Biochemist: The target is an HPt domain-containing protein from Sunxiuqinia, possibly one domain of a longer chain, and the binder is a nanobody. Both are numbered sequentially along the chains shown here.
Target sequence: MNTKKLTNLRYLEKATGGEVEIMKEFIEMYFEQIPDFRQKLRTYLENKQWRELGNIARMAKSSVLTFGMFNLSKNLSTLHFKTYKECGYDSYVKYVEEFETVTYAADLELKEALHKLSNTHIHLQSK
Starting nanobody: EVQLVESGGGLVQAGGSLRLSCAASGFIFGIIFMYWYRQAPGKEREWVAAIAIGDDTDYADSVKGRFTISRDNSKNTVYLQMNSLKPEDTAVYYCNVDVLLRRGFADDYWGQGTQVTVSS

Structure prediction before any mutation:
């Protein structure tokens, strides 16, 4: 299957020096963060808590950027900017829906990556 | 806890050159992206250039061919070489970084800015 990836581990690899246990820690933290970000983005959108929505968008931007999700990161930055400028309210739901859709798809890619890194770690320690 | 210090700004004639520096200090695990932004009086802050870990670079159209972003990992420093400066480049220039912390949280940090003034 010739499927284009949503994630890119190149930047995490370079930042960690390719150390497998450290890379696994960041992927595991992503899985801890992202469900919380989804919940908060949806809640703050529904409650019209714009400052809080923008702050979560800013935090989520950095998390997804670490895994190479550049388009999502750019759109989260745009959402953060819109909340700061207090404009474009009608568009906010589309940004939250995109975050949900893209991160659910990215979860599959990162679960596979975590599994592969676990096999690499086990193999290296066996030697 | 991460601190960024910009330097290298100043007054220069149109057509001249300046080199900005941004030194990062504090406990960081790795800088994923480093950026330069600028803000002229009464205008919105605009992105100027970016460099990723692994040295991929990108530039705003208004500065392509005139500005070069680079970095020195041994000094945790990013540079912006600005050539062929125009009065329209007059602004406060800000360094911004996206960092990876040992705790597993990515976060971004901003410097205080350095003034660049280009006279005609």
């Amino acid at each position: 299957m010739n499927t284009k990836k949503l994630t890119n581990l190149r930047y995490l690899e370079k930042a960690t020096g390719g150390e497998v246990e450290i890379m696994k820690e960041f992927i595991e933290m992503y899985f801890e963060q992202i469900p919380d970000f989804r919940q908060k983005l949806r809640t703050y959108l529904e409650n019209k808590q714009w400052r809080e929505l923008g702050n979560i968008a800013r935090m989520a931007k950095s998390s997804v950027l670490t895994f190479g999700m550049f388009n999502l990161s750019k759109n989260l930055s745009t959402l953060h900017f819109k909340t700061y400028k207090e404009c474009g309210y009608d568009s906010y739901v589309k940004y939250v829906e995109e975050f949900e859709t893209v991160t659910y798809a990215a979860d599959l890619e990162l679960k596979e990556a975590l599994h592969k890194l676990s096999n690499t770690h086990i193999h290296l320690q066996s030697k | 806890e991460v601190q960024l210090v910009e330097s290298g700004g100043g007054l220069v004639q149109a057509g001249g050159s300046l080199r900005l520096s941004c030194a990062a200090s504090g406990f960081i695990f790795g800088i994923i992206f480093m950026y330069w932004y600028r803000q002229a009086p009464g205008k919105e802050r605009e992105w100027v250039a970016a460099i990723a870990i692994g040295d991929d670079t990108d530039y705003a159209d208004s500065v392509k061919g005139r500005f070069t972003i680079s970095r020195d990992n041994s000094k945790n420093t990013v540079y912006l070489q600005m050539n062929s400066l125009k009065p329209e480049d007059t602004a406060v220039y800000y360094c911004n970084v996206d960092v990876l912390l040992r705790r597993g949280f990515a976060d971004d940090y901003w410097g205080q800015g350095t003034q660049v003034t280009v006279s005609s």
Where does the nanobody sit?

Structural biologist: On a helical surface of the target. One stretch runs from Arg10 to Gln33 and includes Tyr11, Lys14, Ala15, Ile22, Glu25, Phe26 and Met29. The other runs from Arg58 to Lys85 and includes Lys61, Ser62, Leu65, Thr66 and Phe70. So there are greasy and aromatic patches, several positive charges and an acidic spot at Glu25. All the structures and binding effects we discuss are computed, and none has been measured.

Biochemist: Start with CDR1. What does F29G do?

Structural biologist: Phe29 lies against the target's Ala15, Thr16, Ile22 and Phe26. Removing that side chain leaves predicted binding about the same, so the starting design stays the best design so far. Gly29 has no steady contact with the target. Perhaps the aromatic ring contributes little here, despite its many neighbors.

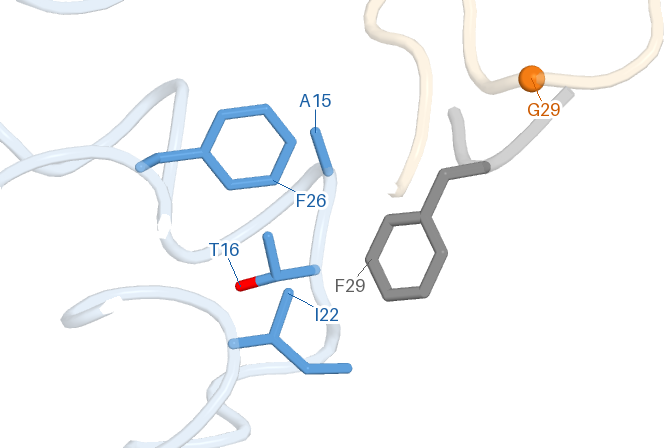
Close-up of F29G, with the old side chain in gray, the new one in orange and target residues Ala15, Thr16, Ile22 and Phe26 in blue. The close-ups each come from a single predicted structure, whose polar contacts are dashed; the text follows the consensus of the predictions, so the two can differ.

Biochemist: And F33L, also in CDR1?

Structural biologist: Phe33 touches the target's Tyr11, Leu65 and Phe70. This mutation is computed to be unfavorable, and the candidate is dropped. The model finds no placement reliable enough to read new contacts from. Leucine is still hydrophobic but lacks the aromatic ring, which may matter beside Tyr11 and Phe70.

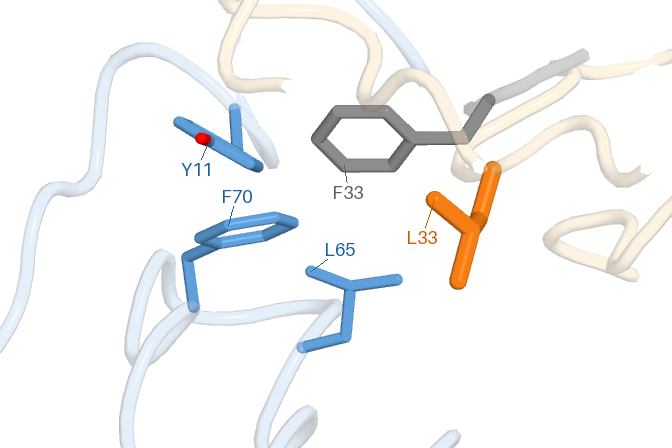
Close-up of F33L near target residues Tyr11, Leu65 and Phe70.

Biochemist: In CDR3, L100I only moves a branch in the side chain. Does that matter?

Structural biologist: Leu100 rests against Phe26 of the target. With isoleucine, predicted binding is weaker, so leucine stays. Again the modelled pose is too uncertain to give contacts. The two side chains are equally greasy and equal in size, so shape is the likelier issue.

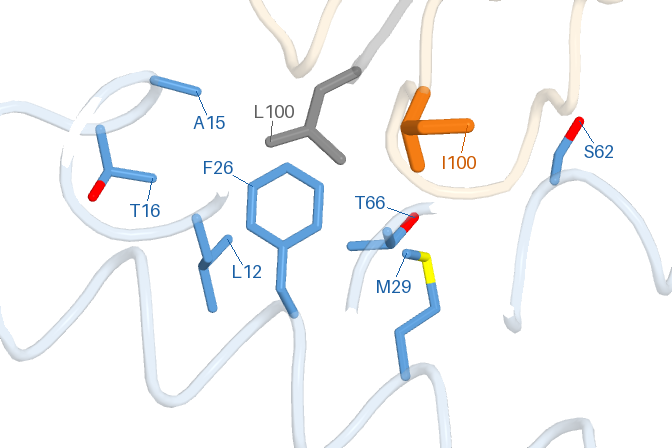
Close-up of L100I, with target residues including Phe26, Ala15, Met29 and Thr66.

Biochemist: Next is a pair in CDR3, L101F + F105L.

Structural biologist: Leu101 only grazes Phe26, while Phe105 lies against Met29 and Gln33. Swapping the two side chains makes predicted binding far stronger, and this candidate becomes the best design so far. Yet the listed contacts do not explain the gain: Phe101 still only grazes Phe26, and Leu105 now makes just a light contact with Gln33. Nor can we say which mutation deserves the credit.

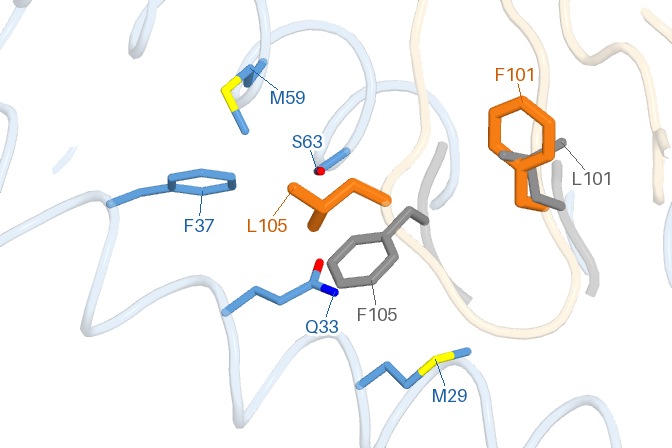
Close-up of L101F + F105L, with target residues including Met29, Gln33 and Ser63.

Biochemist: With Phe101 and Leu105 in place, what about I32V in CDR1?

Structural biologist: Ile32 sits against the target's Tyr11. Trimming it to valine is computed to be strongly unfavorable, so isoleucine stays. Val32 holds no steady contact with the target, probably because it is smaller and fills less of the space beside Tyr11.

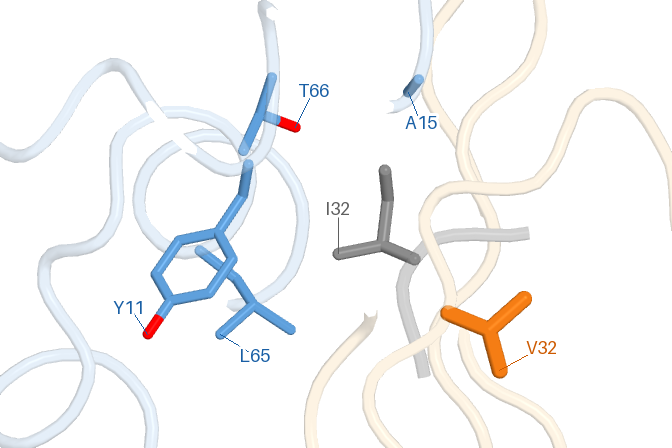
Close-up of I32V near target residues Tyr11, Ala15, Leu65 and Thr66.

Biochemist: CDR2 now, with A52Y + I53E together.

Structural biologist: Ala52 touches Tyr11, and Ile53 touches Tyr11, Lys14 and Ala15. Predicted binding is far weaker with the pair, and neither mutation is kept. The whole pose shifts: Tyr52 reaches Phe70 instead, Glu53 keeps only Lys14, and Phe29 loses several neighbors. An acid near Lys14 sounds attractive, but it may not repay the lost greasy contact. The two effects can't be separated.

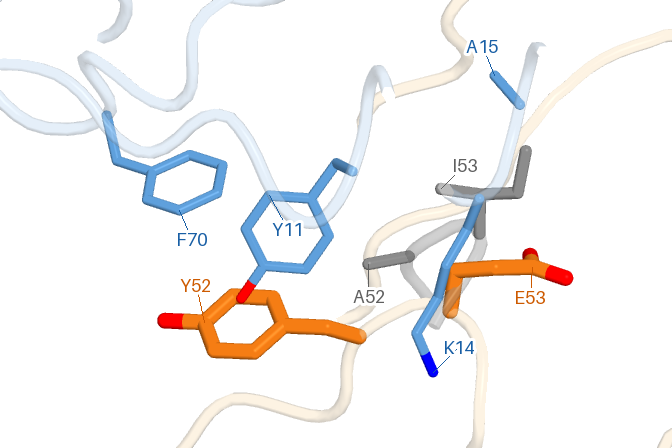
Close-up of A52Y + I53E near target residues Tyr11, Lys14, Ala15 and Phe70.

Biochemist: G54D also puts an acid in CDR2, close to Arg10 and Lys14.

Structural biologist: Gly54 has only a slight contact with Lys14. The mutation leaves predicted binding essentially unchanged, so glycine remains. That is despite Asp54 forming a salt bridge with Arg10 and touching Tyr11. The binder's Asp56 already pairs with Arg10, so the new charge may be largely redundant.

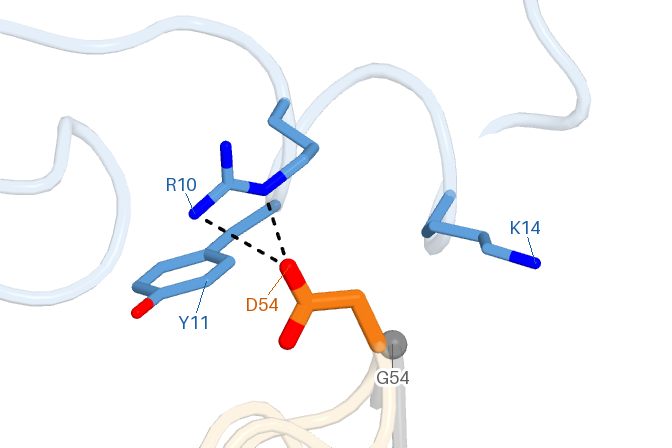
Close-up of G54D near target residues Arg10, Tyr11 and Lys14.

Biochemist: D98E in CDR3 keeps the charge and lengthens the side chain. What follows?

Structural biologist: Asp98 has a salt bridge with Lys61, a hydrogen bond with Ser62 and contact with Leu65. The mutation is computed to be favorable, so Glu98 joins the best design so far. Glu98 keeps all three interactions, and the binder's Asp108 gains a salt bridge with Lys61. The longer acid may simply suit this spot better.

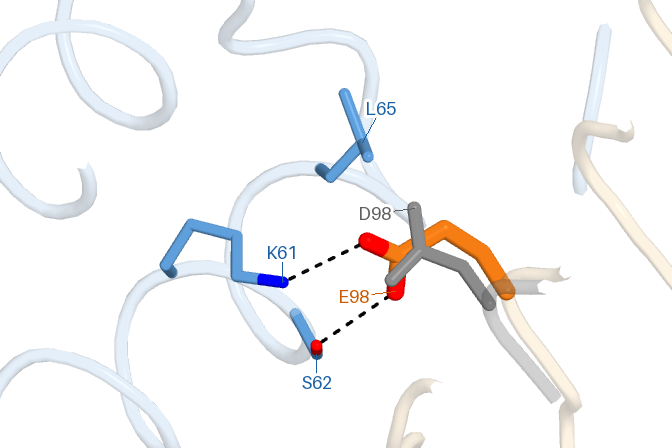
Close-up of D98E near target residues Lys61, Ser62 and Leu65.

Biochemist: Then Y35M + R102F, one in CDR1 and one in CDR3.

Structural biologist: Tyr35 lightly touches Leu65, while Arg102 contacts Ile22 and forms a salt bridge with Glu25. Predicted binding comes out about level, and the best design so far is unchanged. Met35 now contacts Leu65 and Phe70, whereas Phe102 has no steady partner. Elsewhere, the binder's Glu44 gains a salt bridge with Lys82 and Phe29 loses contacts. Gains and losses may cancel, but the pair hides each mutation's share.

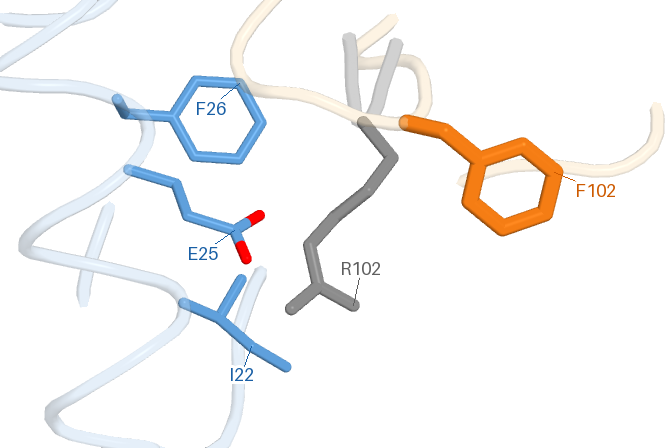
Close-up of R102F, from the Y35M + R102F candidate, near target residues Ile22, Glu25 and Phe26.

Biochemist: Back to position 32, with I32G.

Structural biologist: Ile32 is still against Tyr11. Replacing it with glycine makes predicted binding far weaker, so isoleucine stays. No trustworthy pose emerges. Glycine has no side chain to offer Tyr11, which fits what we saw with the smaller valine.

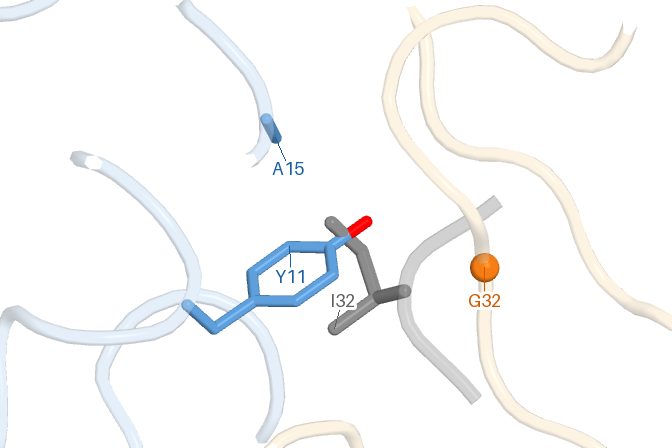
Close-up of I32G near target residues Tyr11 and Ala15.

Biochemist: L100I returns, this time as D56A + L100I.

Structural biologist: Asp56, in CDR2, has a salt bridge with Arg10, and Leu100 now touches both Phe26 and Thr66. The pair is computed to be unfavorable and is set aside. Ile100 keeps both neighbors, but Ala56 has no steady contact. Losing the negative charge opposite Arg10 is a plausible cost, though Ile100 may contribute too.

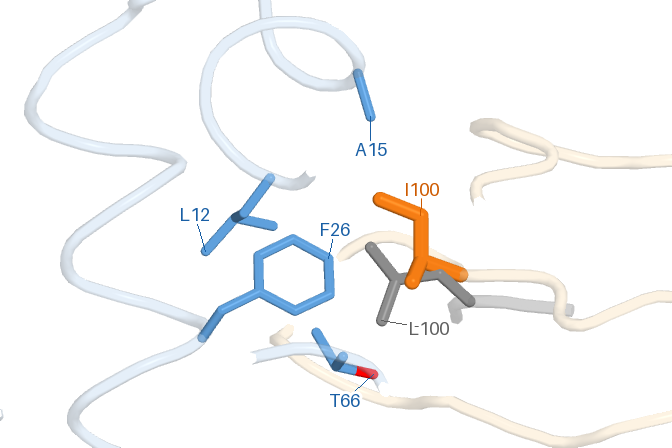
Close-up of L100I, from the D56A + L100I candidate, with target residues including Phe26, Thr66 and Ala15.

Biochemist: One more at position 32: I32L.

Structural biologist: Here Ile32 touches Tyr11. With leucine, predicted binding is stronger, and Leu32 is carried forward. It keeps Tyr11 and adds Thr66, while Leu105 gains Met29 and Thr66. Leucine is no larger than isoleucine, so its different branching may fit this pocket better.

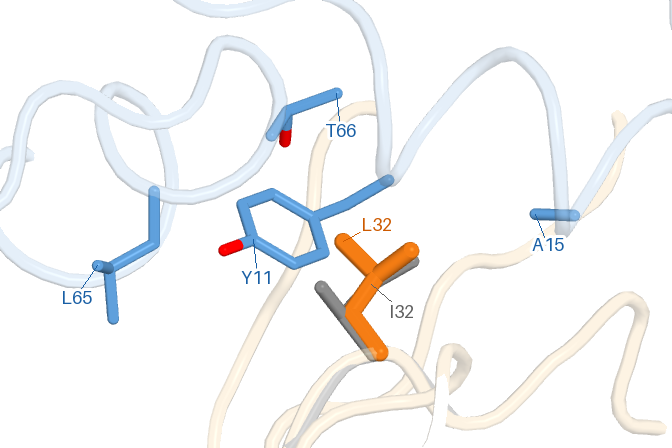
Close-up of I32L near target residues Tyr11, Ala15, Leu65 and Thr66.

Biochemist: Now F33I + R102V.

Structural biologist: Phe33 contacts Tyr11, Leu65 and Phe70; Arg102 contacts Ile22 and pairs with Glu25. Together the mutations are computed to be strongly unfavorable, so both old residues stay. The pose shifts, Ile33 keeps only Leu65, and Val102 finds no steady partner. The candidate gives up an aromatic ring and a positive charge, and we can't apportion the damage.

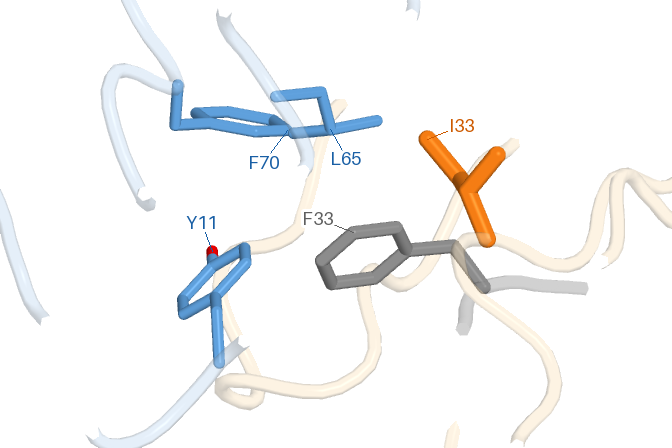
Close-up of F33I, from the F33I + R102V candidate, near target residues Tyr11, Leu65 and Phe70.

Biochemist: E98Q keeps the length of Glu98 and removes its charge. How does it fare?

Structural biologist: Glu98 pairs with Lys61, hydrogen-bonds with Ser62 and touches Ser62 and Leu65. Predicted binding is far weaker with glutamine, and Glu98 is retained. Gln98 keeps the hydrogen bond with Ser62 and the contact with Leu65, but not the salt bridge. Neutralizing the charge beside Lys61 is the likely reason.

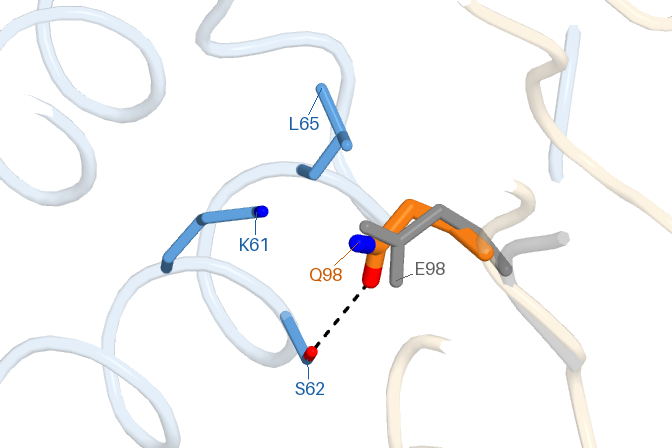
Close-up of E98Q near target residues Lys61, Ser62 and Leu65.

Biochemist: And R103Y, further along CDR3?

Structural biologist: Arg103 sits loosely near Glu25 and Met29. Tyrosine is computed to be unfavorable there, so arginine stays. Tyr103 is left with a faint contact to Met29. Losing a positive charge near Glu25 may hurt, although small changes elsewhere in the interface could also matter.

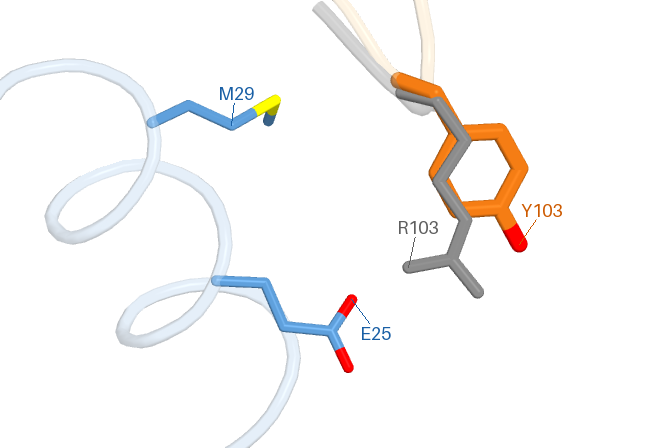
Close-up of R103Y near target residues Glu25 and Met29.

Biochemist: L105V trims the leucine that came in with Phe101.

Structural biologist: Leu105 now touches Met29, Gln33, Ser63, Thr66 and Phe67. Predicted binding is weaker with valine, so Leu105 remains. Val105 keeps only a light touch on Gln33, as expected if the shorter side chain can't reach the rest.

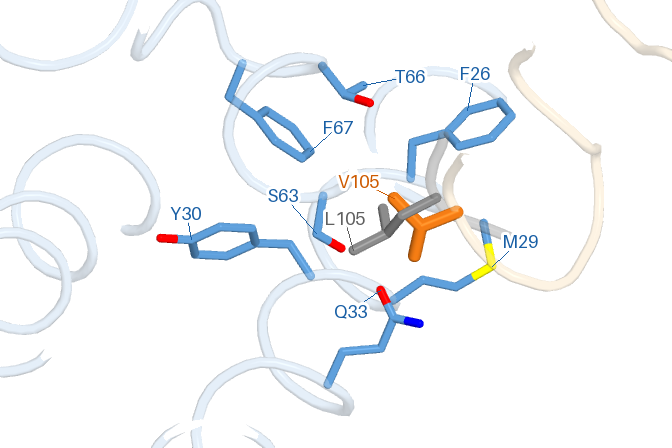
Close-up of L105V, with target residues including Met29, Gln33, Thr66 and Phe67.

Biochemist: What about a large aromatic at position 32, L32Y?

Structural biologist: Leu32 touches Tyr11 and Thr66. The tyrosine candidate has far weaker predicted binding, and leucine stays. The model gives no dependable pose, so the contacts can't explain the result. Tyrosine's extra bulk and its polar hydroxyl may both be unwelcome.

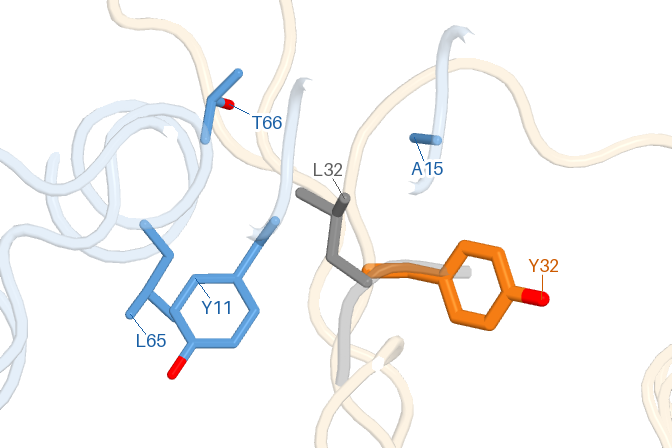
Close-up of L32Y, laid onto the earlier design's pose, near target residues Tyr11, Ala15, Leu65 and Thr66.

Biochemist: Finally, F101L + L105F puts the original pair back into the improved background.

Structural biologist: Phe101 grazes Phe26, and Leu105 has its five neighbors. The reversal is computed to be strongly unfavorable, so Phe101 and Leu105 stay. Leu101 still grazes Phe26, while Phe105 touches even more of the target, adding Phe26, Tyr30 and Ser62. Contact count therefore doesn't explain the loss. Glu98 does lose its hydrogen bond with Ser62, which may be part of it.

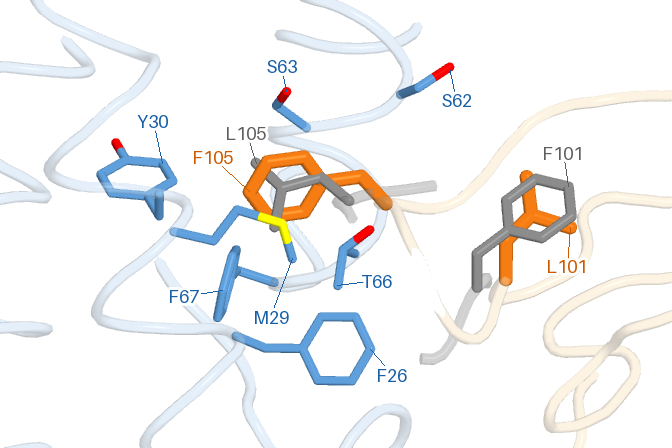
Close-up of F101L + L105F, with target residues including Phe26, Met29, Thr66 and Phe67.

Biochemist: So which design ends up on top?

Structural biologist: The one carrying I32L, D98E, L101F and F105L. Its predicted binding is far stronger than the starting design's, and its modelled interface is confident.
Final nanobody: EVQLVESGGGLVQAGGSLRLSCAASGFIFGILFMYWYRQAPGKEREWVAAIAIGDDTDYADSVKGRFTISRDNSKNTVYLQMNSLKPEDTAVYYCNVEVLFRRGLADDYWGQGTQVTVSS

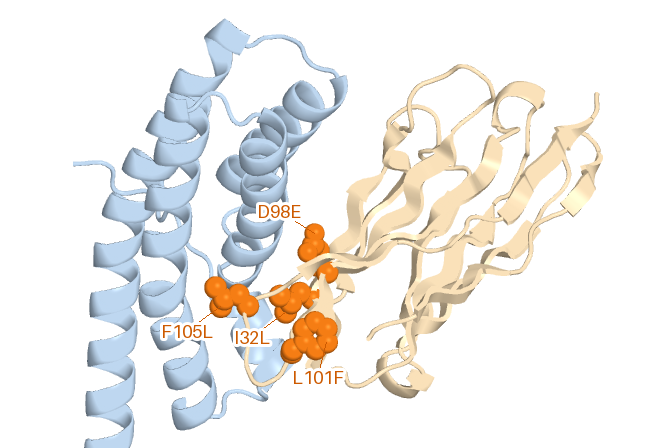
The whole final complex, with the target in pale blue, the binder in pale orange and the side chains that differ from the start as orange spheres.

Biochemist: What does this target want from a binder?

Structural biologist: The predictions favor a greasy center ringed by matched charges. At position 32, beside Tyr11 and Thr66, they favor leucine; isoleucine is second, and valine, glycine and tyrosine all do much worse. Position 33 seems to want phenylalanine against Tyr11, Leu65 and Phe70, since leucine loses ground alone and isoleucine does so alongside R102V. Leucine looks best at position 100, near Phe26.

Positions 101 and 105 work as a pair: phenylalanine then leucine beats the reverse in both backgrounds, for reasons the contacts don't show. Valine at 105 is too small.

For charge, keep an acid at 98 facing Lys61, preferably glutamate, and avoid neutral glutamine. Asp56 opposite Arg10 is probably worth keeping, though it was removed only together with L100I. Asp107 and Asp108 face Arg58, with Asp108 also reaching Lys61, but neither was varied. Arginine is favored at 103, near Glu25. The case for Arg102 is less clear, because both of its replacements came with a partner and one pair made no difference.

In CDR2, be wary of replacing Ala52 and Ile53 together with tyrosine and glutamate. And don't judge a mutation by contacts alone: Phe29 can lose its side chain, and Asp54 can gain a salt bridge, with little change in predicted binding.